The binder in this post covers a mostly helical patch of AdhR, an HTH-type transcriptional regulator from Alphaproteobacteria. Tyrosines, isoleucines and a leucine share this surface with arginines, lysines, an aspartate and small polar side chains.

Target sequence: MRIGDLAAKSGLSTDTLRYYEKIGLLPRALRDAGGRRVYDEAILRWIDFLDRLKATGMGIRDRLRYAELRTQGGASLTERREMLEAHRCKVARDIARLTEMLDVLDDKVELYRKMEAGETVDPAFESCARTEHGSQPVVKDQSCDHSTSTRASADAKSQP

Starting design, a 64-residue minibinder: GLTYSELLDELEYILNNYDLDDEDYEEARMILGVGKEFYYEGDDIEFAYDYMEKYYEEIIKELE

All structures and binding changes here come from computation on predicted interfaces, and none is measured.

At the start, the binder's helix 2 lays M30, V34 and F38 against target Y19. Its E26, E27 and R29 form salt bridges with target R18, K22 and D15 respectively, and its E37 hydrogen-bonds to target S13 and T16. On helix 3, binder F47 and Y51 meet target I23, D44 pairs with target K54 and R63, and D50 pairs with target R61. A script makes each variant from the best design so far, called the baseline.

Does D50K hurt binding?

Prediction: No, binding is essentially unchanged. The helix 3 aspartate loses its salt bridge to target R61, and the lysine finds no lasting partner. Binder D43 and F47 also lose touch with target K54 and R61 respectively. The bridge appears dispensable, and the starting design remains the baseline.

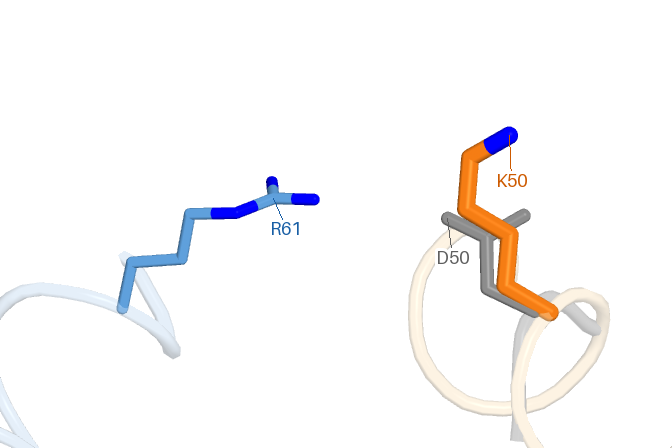
D50K beside target R61, with the old side chain in gray, the new one in orange and the target's residues in blue. Only one of the repeated predictions is pictured each time, with dashes for its possible hydrogen bonds; the discussion ignores those that don't recur across predictions.

What is the verdict on E27Q, M30Q and Y51V?

Prediction: Strongly detrimental. In the baseline, binder E27 pairs with target K22, M30 rests on target R18 and Y19, and Y51 covers target Y19 and I23. The variant cannot be placed reliably. Losing a charge and much nonpolar surface could explain that, but no single edit can be blamed.

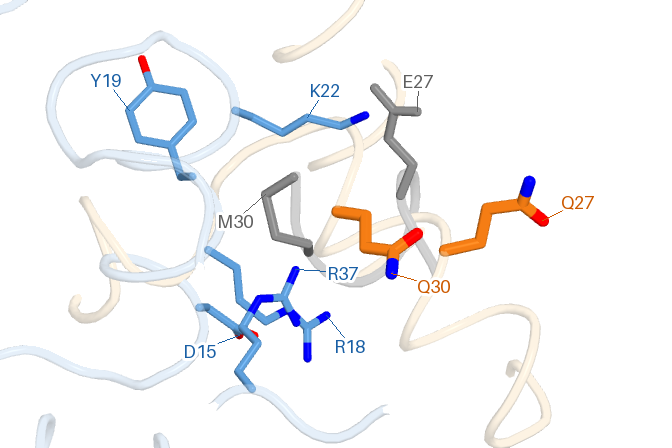
M30Q and E27Q laid onto the earlier design's pose, near target R18, Y19 and K22.

Would V34A be expected to raise or lower binding?

Prediction: Neither, most likely. The smaller helix 2 side chain keeps target Y19 and lets go of D15, while binder M30 gains contact with target K22 and F38 with target Y20. Valine's extra bulk seems unnecessary, but the edit is not carried forward.

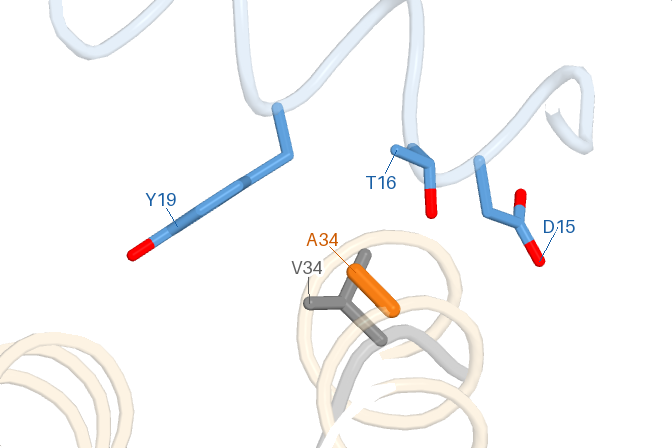
V34A beside target D15, T16 and Y19.

Is the variant with R29S, D43S and Y51W a better binder than the baseline?

Prediction: No, it is a poorer one, with an uncertain position on the target. The serines replace an arginine that bridges to target D15 and an aspartate that leans on target K54. Tryptophan may be too bulky for the tyrosine's place on target Y19 and I23, though its effect is not isolated.

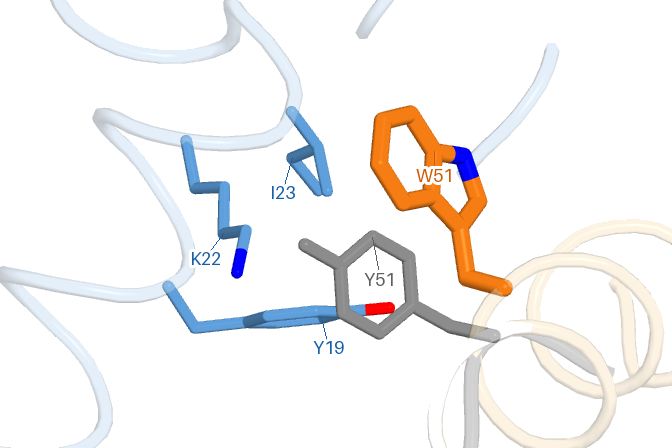
Y51W beside target Y19, K22 and I23.

Is binding preserved, improved or reduced following R29K, F38M and D44E?

Prediction: Improved, and this variant becomes the baseline. On helix 3, E44 keeps the salt bridges to target K54 and R63 and now also packs against K54. Binder D43 trades its contact with K54 for a hydrogen bond to the backbone of target I60.

On helix 2, K29 only grazes target D15, but the arginine's close approach to the like-charged target R18 is gone. M38 has no stable contact, whereas F38 sits on target Y19. Glutamate's longer reach may help, although the edits share the credit.

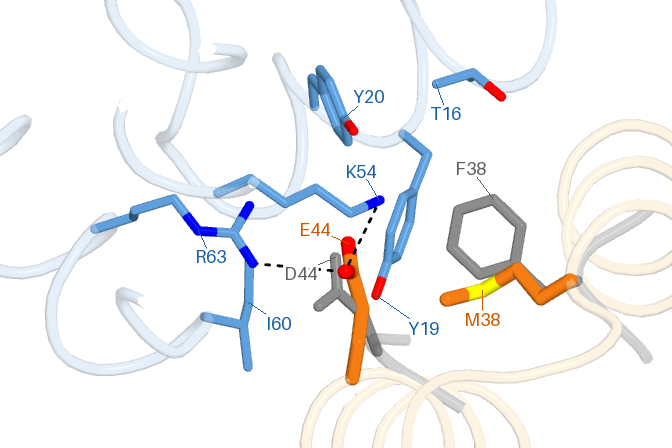
D44E and F38M with target Y19, Y20, K54, I60 and R63.

Do G33Y, V34M and E44Y hurt binding?

Prediction: Yes, badly, and no dependable bound arrangement emerges. Binder G33 brushes target D15, and V34 lies against D15 and Y19, so larger side chains could crowd helix 2. The tyrosine at 44 also removes the charge facing target K54 and R63.

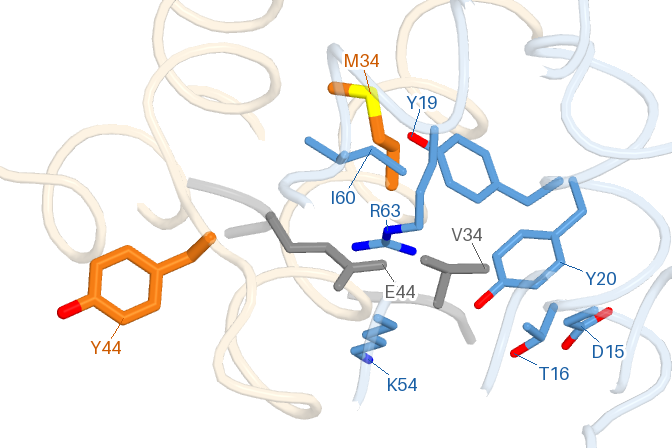
E44Y and V34M with target D15, Y19, K54 and R63.

And the verdict on E44Y alone?

Prediction: Strongly detrimental, again without a reliable placement. Tyrosine cannot reproduce glutamate's salt bridges to target K54 and R63, and its ring may fit poorly beside target I60. This edit is enough for a large loss, which leaves the effects of G33Y and V34M unresolved.

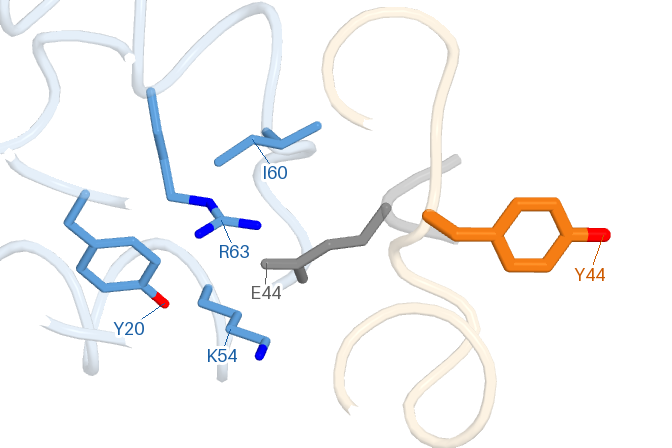
E44Y among target Y20, K54, I60 and R63.

Relative to the baseline, would E26P, E44D and F47I raise or lower binding?

Prediction: Lower it sharply, most likely. Binder E26 holds target R18 through a salt bridge and a backbone hydrogen bond, and proline removes the charge and may disturb helix 2. Aspartate shortens the acid at 44, and isoleucine replaces a ring nestled among target I23, I60, R61 and L64. Any of these could matter, since the variant's own contacts are too uncertain to read.

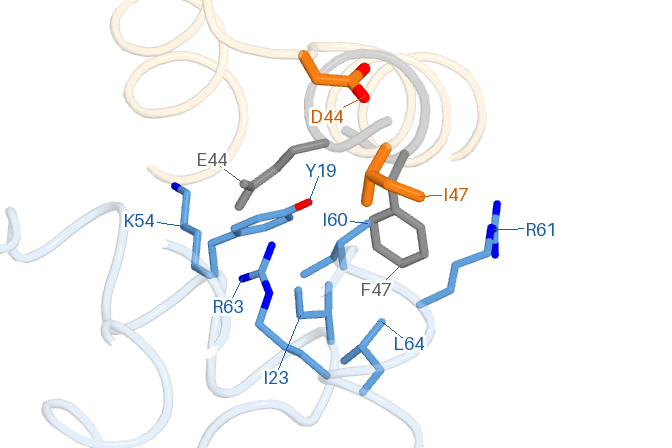
F47I and E44D laid onto the earlier design's pose, near target I23, K54, I60, R63 and L64.

Does the version with F47T and Y51L bind better than the baseline?

Prediction: No, it binds far more poorly and has no clear docking position. The baseline's helix 3 rings both touch target I23, with F47 extending to I60, R61 and L64, and Y51 to Y19. The smaller replacements probably cannot cover this largely nonpolar stretch.

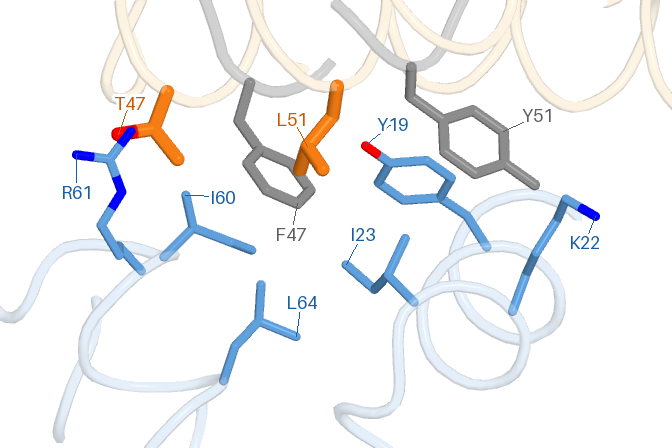
F47T and Y51L with target Y19, I23, I60 and L64.

Following V34A and E37D, is binding preserved, improved or reduced?

Prediction: Improved, and both edits join the baseline. A34 keeps its contact with target Y19. D37 retains the hydrogen bonds to target S13 and T16 without glutamate's close approach to the negative target D15. Elsewhere, binder M38 gains packing and E44 a hydrogen bond with target Y20, while D43 bridges to target R63.

Since V34A alone is neutral, relief of repulsion by E37D is a tempting explanation. That comparison uses an earlier baseline, however, and the shorter side chains may work together.

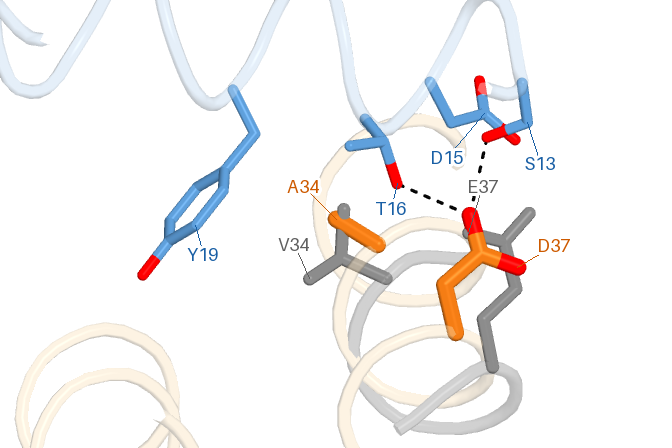
V34A and E37D beside target S13, D15, T16 and Y19.

Does I45R hurt binding?

Prediction: No, it helps greatly, and the edit is carried forward. Neither isoleucine nor arginine at this helix 3 position makes a persistent contact with the target, and binder D43 loses its bridge to target R63. The contacts do not explain this gain.

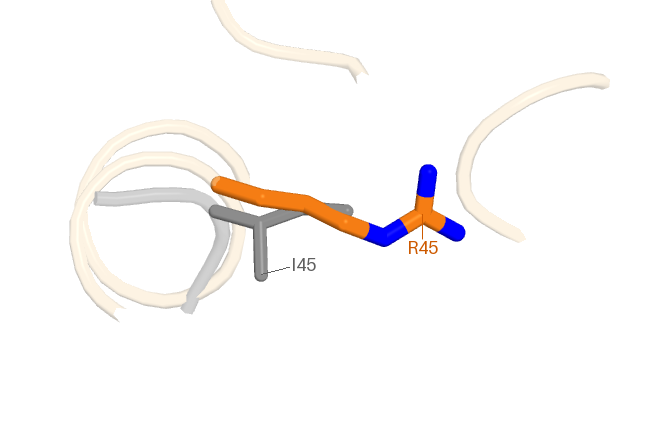
I45R, with no target residue close enough to be drawn.

What is the verdict on E44Q with F47R?

Prediction: Strongly detrimental. Q44 hydrogen-bonds to target Y20 and R63, but a neutral amide cannot keep the salt bridges to K54 and R63. R47 touches target I60 and L64 while losing I23 and R61, and it brings positive charge to an already basic area. Binder D50 also parts from target R61, and M38 from target Y19. Both charge and packing probably suffer.

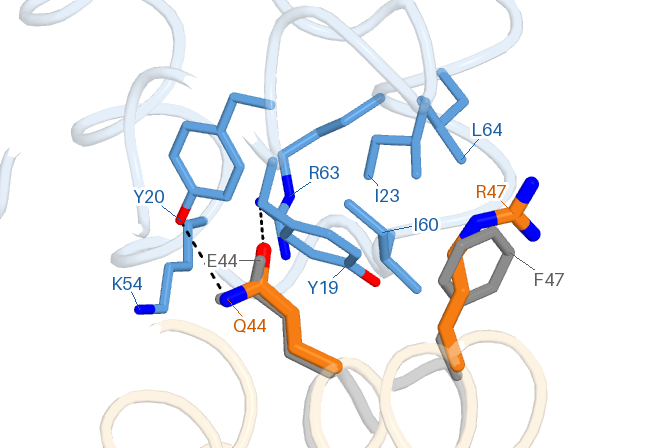
E44Q and F47R with target Y20, I23, K54, I60, R63 and L64.

Would M30V and E44L be expected to raise or lower binding?

Prediction: Lower it by a wide margin, leaving the bound geometry in doubt. Leucine can make neither glutamate's salt bridges nor its hydrogen bond to target Y20. On helix 2, valine is probably too short to span target D15, R18 and Y19 as methionine does.

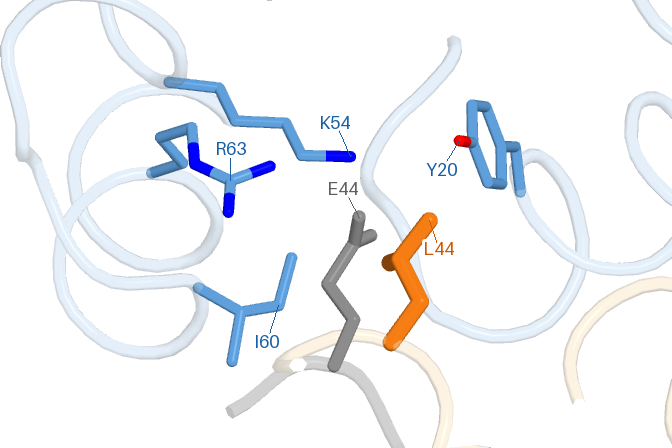
E44L among target Y20, K54, I60 and R63.

Is the E44R variant a better binder than the baseline?

Prediction: No, it is a much poorer one. Arginine still hydrogen-bonds to target Y20 and lies against I60, but it puts a positive charge beside K54 and R63. Binder D43 regains its bridge to R63, while M38 loses target Y19. This single edit suggests that hydrogen bonding and packing at 44 cannot make up for reversing the charge.

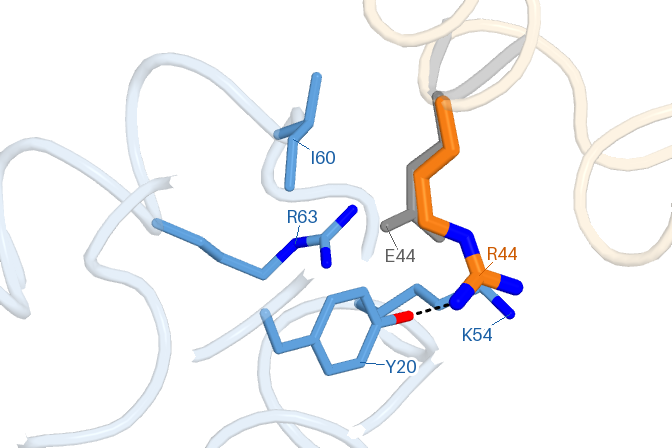
E44R among target Y20, K54, I60 and R63.

Is binding preserved, improved or reduced with E27R, E44D and Y51I?

Prediction: Greatly reduced. R27 loses the salt bridge to target K22, and I51 keeps target Y19 but misses I23. D44 still pairs with target R63 but gives up the K54 bridge and the Y20 hydrogen bond. Binder M30 and M38 lose some packing too. Aspartate does bridge to K54 in the starting design, so its shortfall here may depend on the surrounding changes.

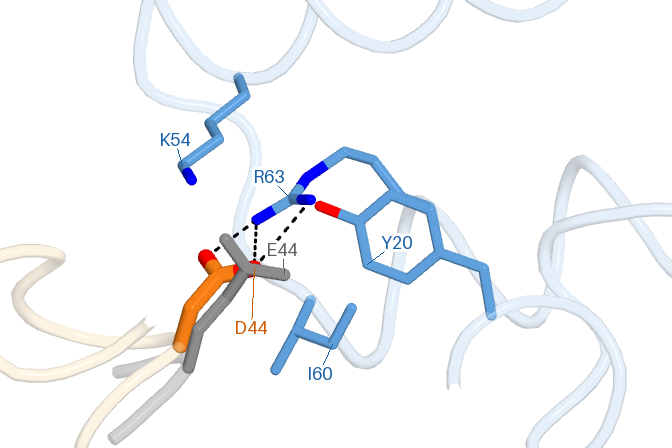
E44D among target Y20, K54, I60 and R63.

Do D37E and M38F, which restore the starting residues, hurt binding?

Prediction: Yes, severely, so the baseline stands. E37 keeps the hydrogen bonds to target S13 and T16. F38 touches target Y19 and Y20 but lacks methionine's contact with T16. A short acid and a flexible neighbor may seat helix 2 better, though the small contact change hardly explains so large a loss.

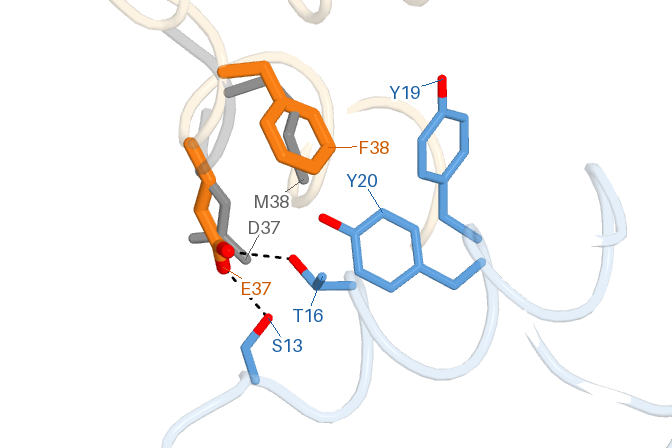
M38F and D37E beside target S13, T16, Y19 and Y20.

The best design overall carries R29K, V34A, E37D, F38M, D44E and I45R. It is predicted to bind far better than the start, with a confidently modelled interface.

Final sequence: GLTYSELLDELEYILNNYDLDDEDYEEAKMILGAGKDMYYEGDEREFAYDYMEKYYEEIIKELE

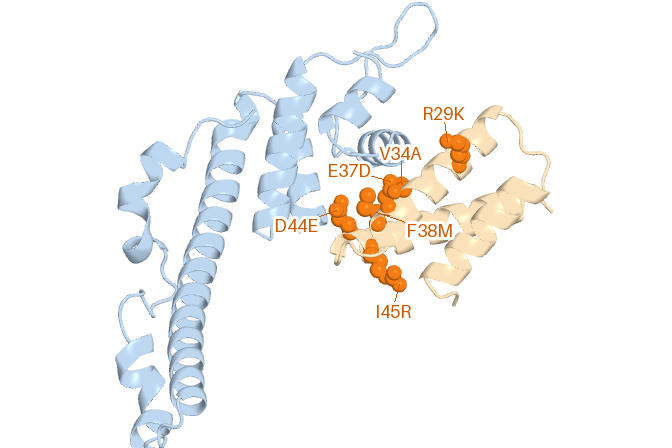
The final complex, with the target in pale blue, the binder in pale orange and side chains that differ from the start as orange spheres.

So what does AdhR want from a binder? On helix 3, the predictions favor glutamate at 44, facing target K54, R63 and Y20. They also favor F47 and Y51 over the nonpolar patch around target I23, though that evidence comes from combined edits. Arginine at 45 is strongly preferred to isoleucine for reasons the contacts leave open, while the salt bridge from 50 looks optional.

On helix 2, the favored combination packs M30, a small A34 and a flexible M38 around target Y19, with D37 hydrogen-bonding to target S13 and T16. Acids at 26 and 27 meet target R18 and K22, and K29 meets target D15. The predictions argue most directly against tyrosine or arginine at 44. More tentatively, they argue against any other loss of that charge, replacing the rings at 47 and 51, swapping out M30, or returning 37 and 38 to glutamate and phenylalanine.